Target: AraC effector-binding domain-containing protein, from Actinomycetes (the sequence may be one domain of it).

Target sequence: MSSEITAETAPTRLVAGLDFSTTMATLPVDMTDAIHSLVEQIAAADITAAGPLMAVYAEAMHPDRPWKCEVCLPITKPFTGHPTLRSHELVGGLVATITHVGSYDGLKATYNQLFDWFSEHGHTYAGAPREIYLNSPDEVAEDQLLTTIEMPVVLARS

Starting binder, a 63-residue minibinder and the first template: MDEEFSPEFFRRFAKIKAIAIKIIAELQRLARRYIKGGITSDEFSEEYRRLRKKLEELLKEFQ

In silico complex, binder last:
């Protein structure tokens, strides 16, 4: 089940991020390794996380060659000098937003709803999606998990 | 940004993400315990390796 799709202005978010290279076939492993590394390094550096885990997909996503992806956590204060983590702002702006409710098995249908919305309205993609994992299975039952997808958008002219 | 963001591409993407996200959820649970000091660095790494093996088994069925 998912929420109504809306066009919203996403906030700019200060994050601690870890970039990684991946492919369609290796994405699950690469992202898992990146999340583990991000969390280990945040804890080791005493960086204060201030929000949910996010995945940010690079604009050059491609089925047949490697592309860049980022996993990140919102933070309260910037930092410098870390060898692998980046302190940076995820720039906000206009996004199409949908919140998926329930197990991750239904996420395909949620993405299809989002694509249908773009097609039905003639809107233009302005970037790759961002996924925000608002809660976790240790907080709620699986059927109450919340995942927000933000898709950068340029609205069709009226 | 036509082919890179096509509906066909995103359908494949969503399918692979469904596999990944199950493990991501478990890793988030584990990460919170580690950050709060409820498990040691060694325990965190050991459980991560277990989850990674579980993910590898799930991916065999995907291919």
């Amino acid at each position: 089940m998912s929420s109504e799709i809306t066009a919203e202005t996403a906030p700019t978010r200060l994050v601690a991020g870890l970039d990684f290279s991946t492919t369609m076939a290796t994405l699950p492993v690469d992202m898992t390794d990146a999340i583990h590394s991000l969390v280990e390094q945040i804890a080791a550096a005493d960086i204060t996380a201030a929000g949910p885990l996010m995945a940010v997909y690079a604009e050059a996503m491609h089925p047949d060659r490697p592309w860049k992806c980022e996993v990140c956590l919102p933070i309260t204060k910037p930092f410098t000098g870390h060898p692998t983590l980046r302190s940076h702002e995820l720039v906000g702006g206009l996004v199409a937003t949908i919140t998926h409710v329930g197990s991750y098995d239904g996420l395909k249908a949620t993405y299809n709803q989002l694509f249908d919305w773009f097609s039905e309205h003639g809107h233009t993609y302005a970037g790759a999606p961002r996924e925000i994992y608002l809660n976790s299975p240790d907080e709620v039952a699986e059927d109450q998990l919340l995942t927000t997808i933000e898709m950068p958008v340029v609205l069709a002219r009226s | 940004m036509d082919e890179e963001f096509s509906p066909e591409f995103f359908r494949r993407f969503a399918k692979i993400k469904a596999i990944a996200i199950k493990i991501i959820a478990e890793l988030q649970r584990l990460a919170r315990r580690y950050i709060k000091g409820g498990i040691t660095s060694d325990e965190f790494s050991e459980e991560y390796r277990r989850l990674r093996k579980k993910l590898e088994e799930l991916l065999k069925e995907f291919q």

Structures and outcomes here are computed, not measured: every effect reported below rests on how a structure prediction model scores the interface.

## Mutant 1: L27K + A31G

Here's what L27K + A31G does to this binder: it is predicted to lower affinity. The template stays as it is.

Both residues sit on the binder's first helix. In the template, Leu27 packs against the target's Thr32, Ile35 and His36, and Ala31 rests on the target's Val39. With Lys27 and Gly31 the model no longer places the binder with confidence, so there are no new contacts to read. A likely reason is that lysine swaps a greasy side chain for a positive charge beside Ile35, though the two mutations come together and either could be at fault.

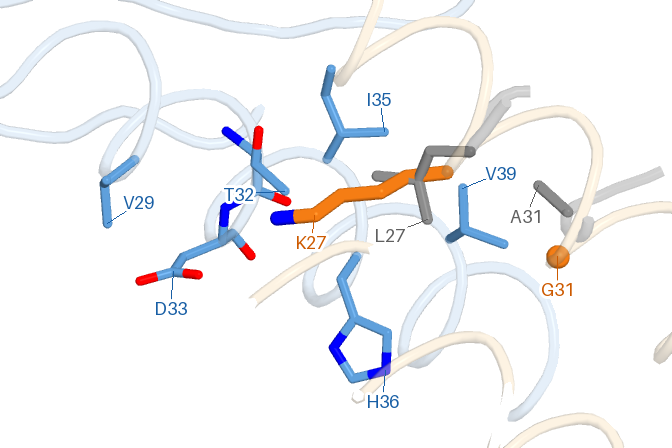
L27K + A31G laid onto the earlier design's pose, with the old side chains in gray, the new ones in orange and target residues including Thr32, Ile35, His36 and Val39 in blue. Each close-up shows one of several predicted models, with close polar atoms joined by dashes; the description keeps to bonds found in a majority of the models.

## Mutant 2: Q28N + R32N

The interaction made by the Q28N + R32N variant is predicted to gain strength over the template. It becomes the new template.

Both positions are on helix 1. Gln28 packs on the target's Leu53, and the shorter Asn28 still does. Arg32 forms a salt bridge with the target's Glu139; Asn32 gives that up and hydrogen-bonds to Ser136 instead. Elsewhere, the binder's Phe13 picks up packing on the target's Pro129. Trading a salt bridge for a hydrogen bond doesn't obviously explain a gain, and the pair can't be split, so the cause stays open.

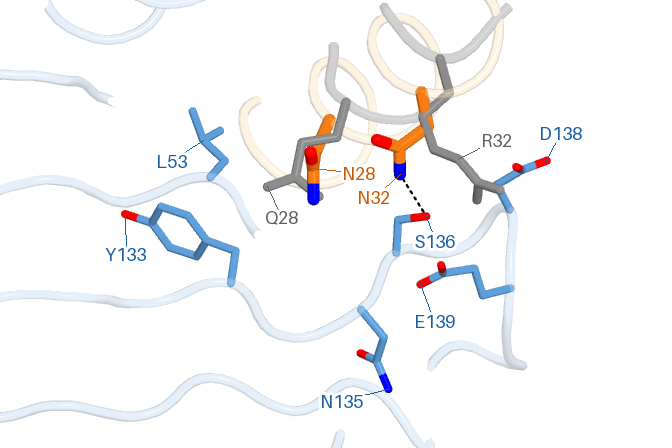
Close-up of Q28N + R32N with the target's Leu53, Asn135, Ser136 and Glu139 among the residues drawn.

## Mutant 3: D2G + I24A

Scoring D2G + I24A suggests poorer binding to the target, so the template is kept.

Asp2 lies in the loop at the start of the binder and has no steady contact with the target, either before or after it becomes glycine. Ile24, on helix 1, is well buried by comparison: it packs on the target's Met31, Ile35 and Tyr133. Ala24 only grazes Ile35 and Leu53. Alanine is probably too small to fill this nonpolar spot, which makes I24A the likelier culprit. Phe5 does gain some packing in the loop, but the prediction still falls.

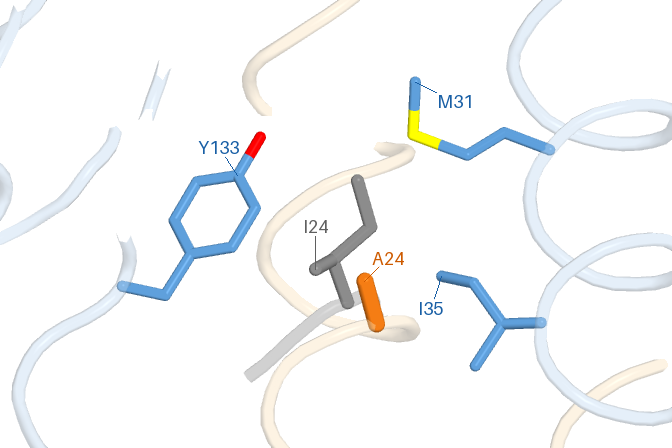
Close-up of I24A with the target's Met31, Ile35 and Tyr133.

## Mutant 4: L27M + L55A

Versus the template, L27M + L55A is predicted to bind better, and it takes over as the template.

Leu27 is packing on the target's Thr32 and Ile35 at this stage. Met27 keeps both and adds His36, perhaps because its side chain is longer while still nonpolar. Leu55, on helix 2, packs on the target's Pro28 and Val29, and the much smaller Ala55 holds on to both. Phe13 loses its contacts with Tyr57 and Tyr111, so the picture isn't all gain. Which of the two mutations does the work can't be told from this mutant.

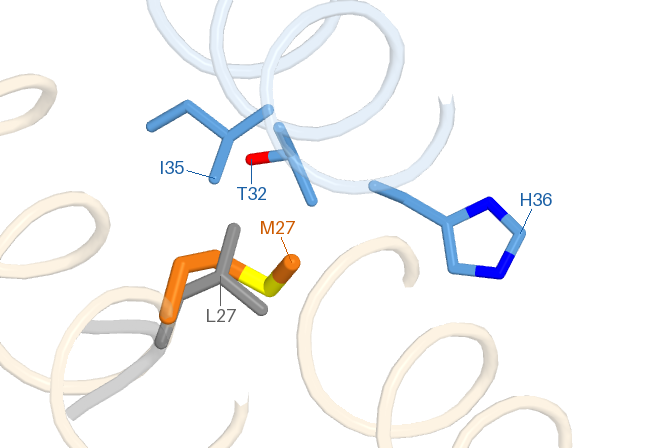
Close-up of L27M with the target's Thr32, Ile35 and His36.

## Mutant 5: D2G + A25Q

Mutant: D2G + A25Q; predicted classification: affinity-enhancing. This is the new template.

D2G is back, now with a different partner. Asp2 only grazes the target's Ala60, and Gly2 touches nothing steadily. On helix 1, Ala25 packs on the target's Pro137; Gln25 keeps that contact and adds Leu145. The longer side chain probably helps by covering more of the target here. There is a cost nearby, as the binder's Lys17 loses its hydrogen bond to Tyr57.

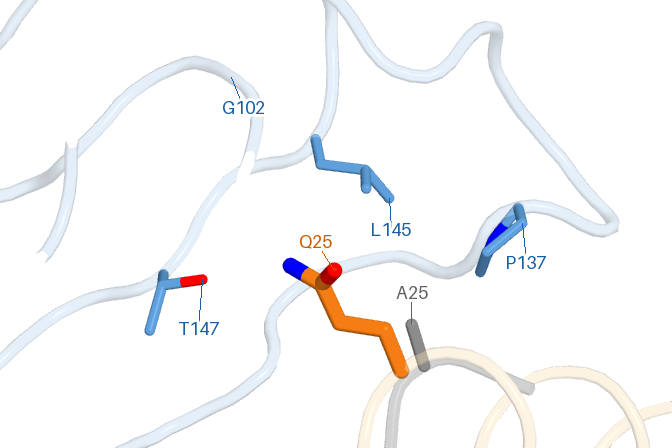
Close-up of A25Q with the target's Gly102, Pro137, Leu145 and Thr147.

## Mutant 6: F44A + L59R

The F44A + L59R variant looks like neither a better nor a worse binder than the template, as far as the model can tell. The template doesn't change.

Both residues are on helix 2. Phe44 packs on the target's His36, Val39 and Glu40, and Ala44 loses all of it. Leu59 packs on the target's Pro28, while Arg59 leaves Pro28 and spreads over Ala25, Thr26 and Val29. The new packing of the longer arginine may offset what the missing ring gives up, but neither mutation is seen alone.

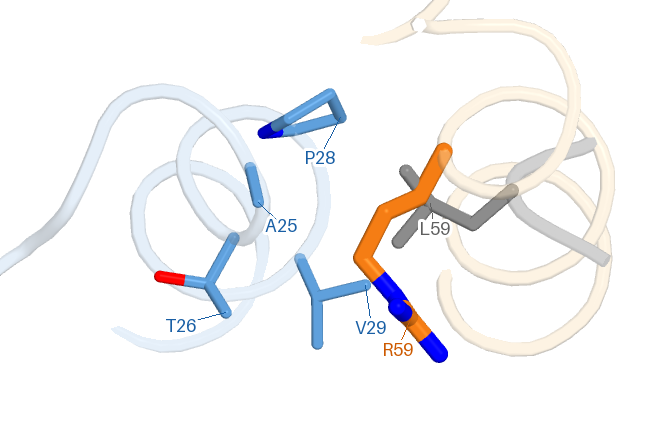
Close-up of L59R with the target's Ala25, Thr26, Pro28 and Val29.

## Mutant 7: F5L + Q63R

Here's what F5L + Q63R does to this binder: it is expected to keep affinity unchanged. The template carries on.

Phe5, in the loop before helix 1, packs on the target's Phe115, Tyr125, Ala128, Pro129 and Met151. Leu5 is left with Met61 alone. At the other end of the chain, Gln63 has no steady contact and Arg63 only brushes Ala25. Losing so much packing at no predicted cost suggests that the Phe5 contacts count for little. Phe13 also gains Tyr57 and Met61, which may help to balance the change.

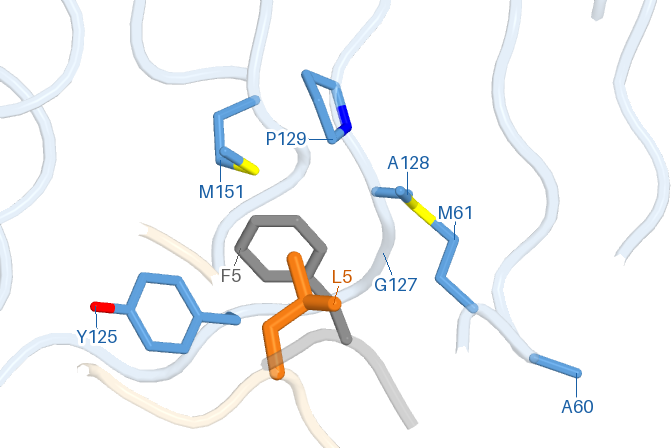
Close-up of F5L with target residues including Met61, Tyr125, Pro129 and Met151.

## Mutant 8: E3Q + I19Y

The interaction made by the E3Q + I19Y variant is predicted to keep the strength of the template, which stays in place.

Glu3, in the leading loop, only grazes the target's Ala60 and Arg65. Gln3 is just as loosely placed, near Glu59, Ala60, Met61 and His62. Ile19, on helix 1, packs on the target's Pro28, and Tyr19 has no steady contact at all. Both positions seem to sit at the margin of the interface, where a change of charge or size matters little.

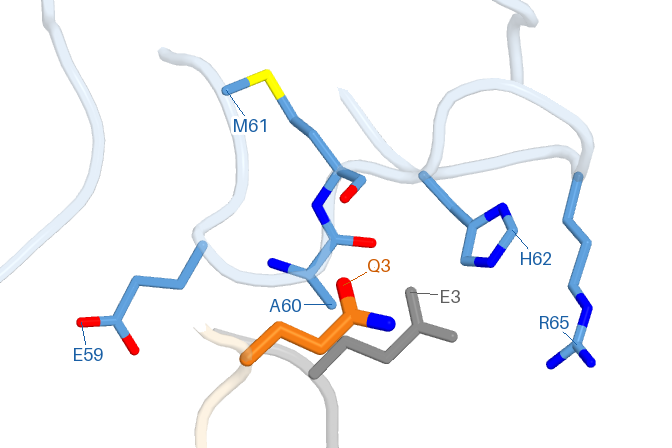
Close-up of E3Q with the target's Glu59, Ala60, Met61, His62 and Arg65.

## Mutant 9: R29K + L59A

Scoring R29K + L59A suggests better binding to the target, and this mutant becomes the template.

On helix 1, Arg29 packs on the target's Pro137 and Asp138. Lys29 keeps both contacts and, with them, a positive charge beside an acidic residue. On helix 2, Leu59 packs on the target's Pro28, and so does the smaller Ala59. The local contacts therefore hardly move and don't explain the gain. Larger shifts happen elsewhere: Phe10 gains Tyr125, Phe13 gains Tyr57 and Met61, and Phe5 lets go of Phe115, Pro129 and Met151.

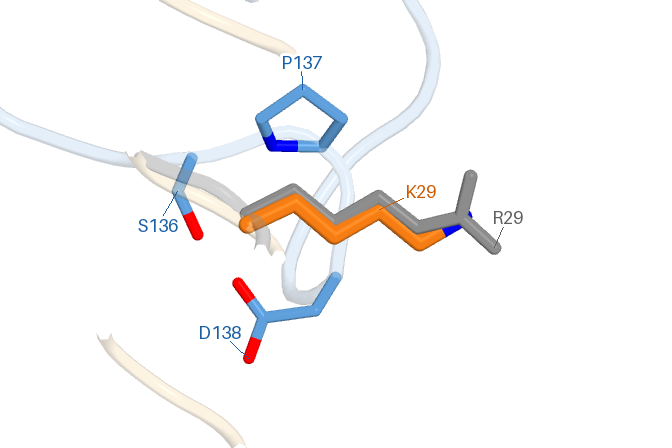
Close-up of R29K with the target's Ser136, Pro137 and Asp138.

## Mutant 10: Q25N + N28Q

Versus the template, Q25N + N28Q is predicted to bind worse. The template stands.

Gln25 packs on the target's Pro137 and Leu145, and the shorter Asn25 still reaches both. Asn28 packs on Leu53 and Ser136 and hydrogen-bonds to the backbone of Asn135. Gln28 loses Leu53 but hydrogen-bonds to the backbone of both Tyr133 and Asn135. That looks like a fair exchange, so the contacts at these two sites don't account for the drop. Phe10 does lose Tyr125, and Phe13 loses Tyr57 and Pro129.

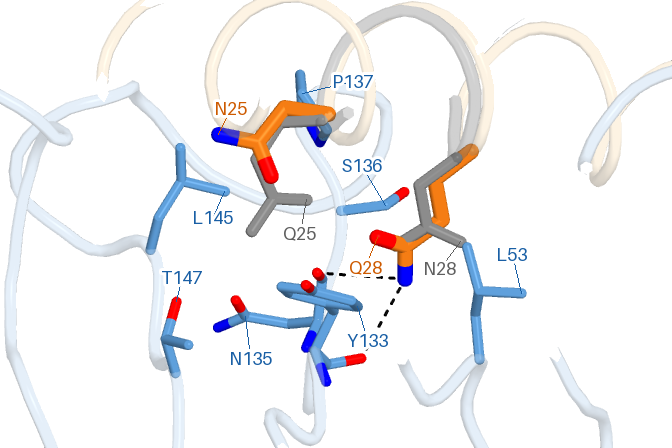
Close-up of Q25N + N28Q with target residues including Leu53, Tyr133, Asn135, Pro137 and Leu145.

## Mutant 11: F10I + I23E

Mutant: F10I + I23E; predicted classification: affinity-reducing. The template is unchanged.

Phe10, near the start of helix 1, packs on the target's Phe115 and Tyr125. Ile10 loses both and only skims Asn112. Further along the helix, Ile23 packs on the target's Pro28, while Glu23 makes just faint contact with Pro28 and Thr32. The likely reason is that both mutations strip nonpolar packing from the interface, in one case by removing an aromatic ring and in the other by adding a charge. Their shares can't be separated.

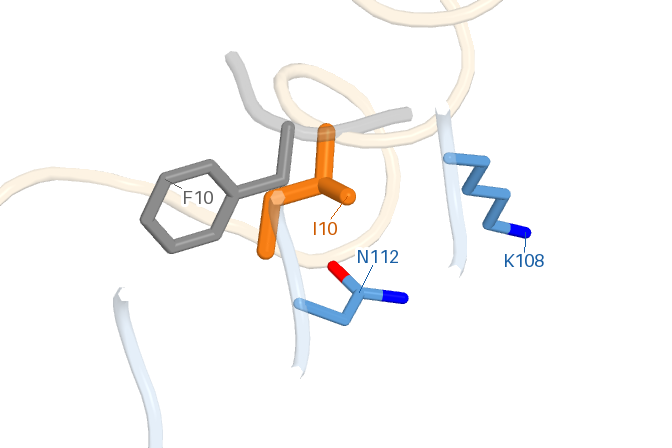
Close-up of F10I, the old binder laid onto the new pose, with the target's Lys108 and Asn112.

## Mutant 12: E3R + A59Q

The E3R + A59Q variant looks like neither a better nor a worse binder than the template in the model. The template remains.

In this template Glu3 packs on the target's His62 and forms a salt bridge with Arg65. Arg3 carries the opposite charge, loses both and only touches Tyr125 lightly. On helix 2, Ala59 packs on Pro28 alone, while Gln59 covers Ala25, Thr26, Pro28 and Val29 and hydrogen-bonds to the backbone of Val29. The gain at 59 may cancel the loss at 3, or neither may matter much.

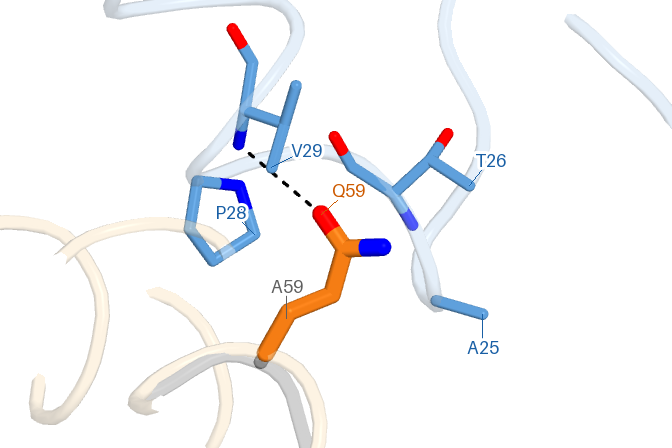
Close-up of A59Q with the target's Ala25, Thr26, Pro28 and Val29.

## Mutant 13: A20E + M27E

Here's what A20E + M27E does to this binder: it is predicted to keep affinity unchanged. The template holds.

On helix 1, Ala20 packs on the target's Pro28, and Glu20 adds Leu27. Met27 packs on Thr32, Ile35 and His36. Glu27 drops Thr32 but keeps the other two and hydrogen-bonds to His36. That polar contact may make up for putting a charge where a nonpolar side chain used to be. Asn28 also loses its hydrogen bond to the backbone of Asn135.

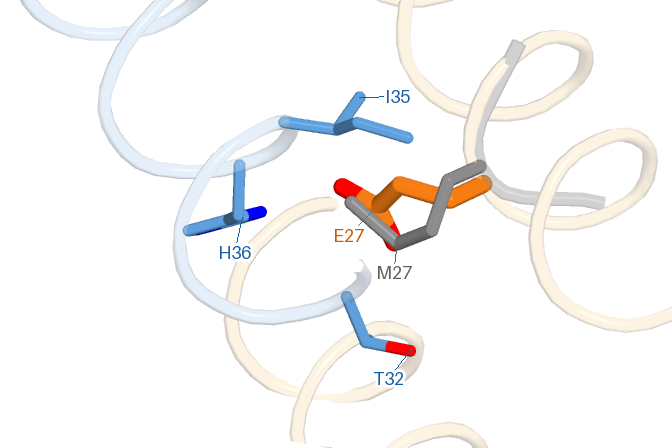
Close-up of M27E with the target's Thr32, Ile35 and His36.

## Mutant 14: A14V + Q25V

The interaction made by the A14V + Q25V variant is predicted to lose strength against the template, which is retained.

Ala14, on helix 1, packs on the target's Lys108 and Tyr111, and Val14 does the same. Gln25 packs on Pro137 and Leu145; Val25 keeps Pro137, loses Leu145 and turns up against Tyr104. Valine is shorter than glutamine and can't hydrogen-bond through its side chain, which may be why it serves less well. Phe10 also loses Tyr125, and the extra bulk at 14 can't be ruled out as a cause.

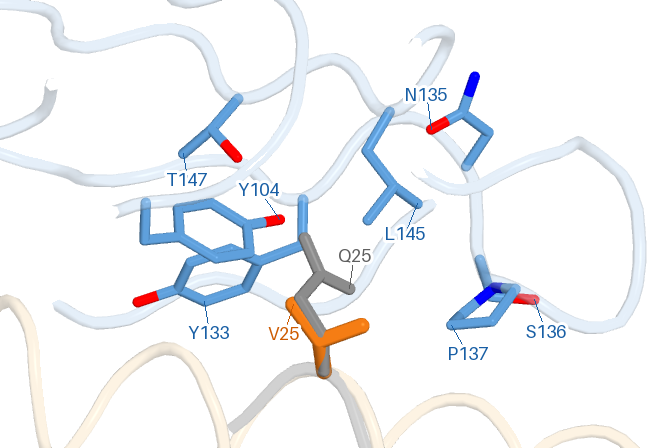
Close-up of Q25V with target residues including Tyr104, Pro137, Leu145 and Thr147.

## Mutant 15: F5L + A14H

Scoring F5L + A14H suggests poorer binding to the target. The template is kept.

Phe5 now packs on the target's Gly127 and Ala128, and Leu5 merely grazes Met61. Ala14 packs on Lys108 and Tyr111, but His14 keeps only Lys108. F5L made no predicted difference in an earlier template, so suspicion falls on A14H, where a bulkier side chain may fit poorly. Phe10 loses Tyr125 too, and Phe13 loses Tyr57 and Tyr111.

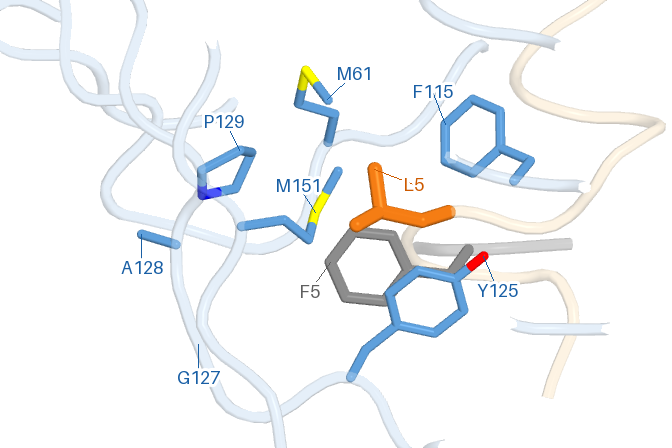
Close-up of F5L with target residues including Met61, Phe115, Tyr125, Gly127 and Ala128.

## Mutant 16: I16S + K17M

Versus the template, I16S + K17M is predicted to bind better, and it becomes the template.

These are neighbors on helix 1. Ile16 packs on the target's Leu27 and Pro28; Ser16 leaves them, packs on Met24 and hydrogen-bonds to its backbone. Lys17 packs on Tyr57 and Tyr111, hydrogen-bonds to Tyr57 and forms a salt bridge with Glu131. Met17 gives up the polar contacts, keeps both tyrosines and adds Leu27. A nonpolar side chain probably suits this largely greasy patch, even at the price of a salt bridge, though I16S may contribute as well.

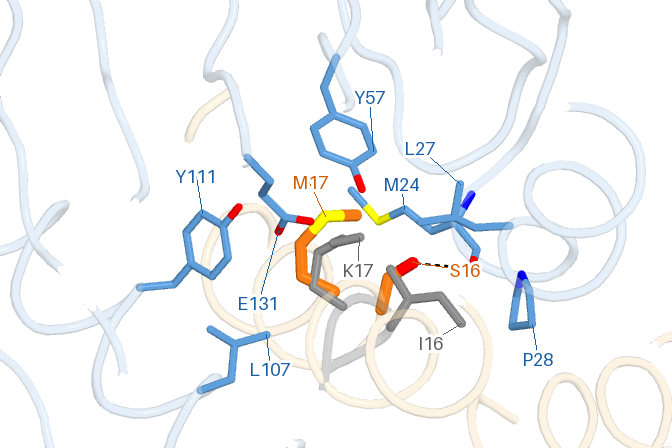
Close-up of I16S + K17M with target residues including Met24, Leu27, Tyr57, Tyr111 and Glu131.

## The best design

The last template is the best design overall, and it is predicted to bind far better than the starting binder. It carries D2G, I16S, K17M, A25Q, L27M, Q28N, R29K, R32N, L55A and L59A.

Final sequence: MGEEFSPEFFRRFAKSMAIAIKIIQEMNKLANRYIKGGITSDEFSEEYRRLRKKAEELAKEFQ

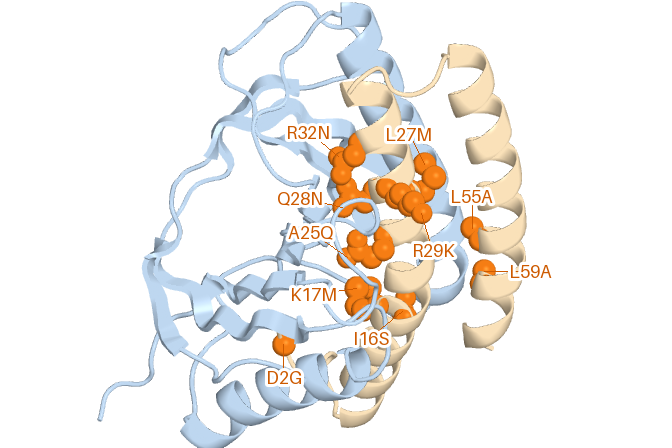
The whole final complex, with the target in pale blue, the binder in pale orange and the side chains that differ from the start as orange spheres.

## What this target wants from a binder

The predictions favor a first helix with a nonpolar face. Position 24 wants a full-sized nonpolar side chain against Met31, Ile35 and Tyr133, as alanine there goes with a clear loss. Position 10 seems to want an aromatic ring near Phe115 and Tyr125. Phe13 packs in the same region but is never mutated, so its importance is only implied. Methionine does well at 17 and 27. Glutamate is tolerated at 27, while lysine there appears in a mutant that loses its confident pose.

Around Pro137 the preference is for polar side chains of the right length: glutamine at 25, asparagine at 28 and 32, and a positive charge at 29 beside Asp138. Asparagine or valine at 25 comes with worse predictions, each time alongside another mutation.

Helix 2 can be slim where it meets Pro28 and Val29. Alanine serves at 55 and 59, and 59 also accepts arginine or glutamine. Positions 3, 5, 19 and 44 look forgiving in the pairs tried.

What to avoid is shrinking position 24, losing the ring at 10, putting a charge at 23 and adding bulk at 14. All but the first rest on paired mutations whose shares can't be separated, and even for 24 the case is an inference: its partner, D2G, touches nothing steadily and recurs in a mutant predicted to improve.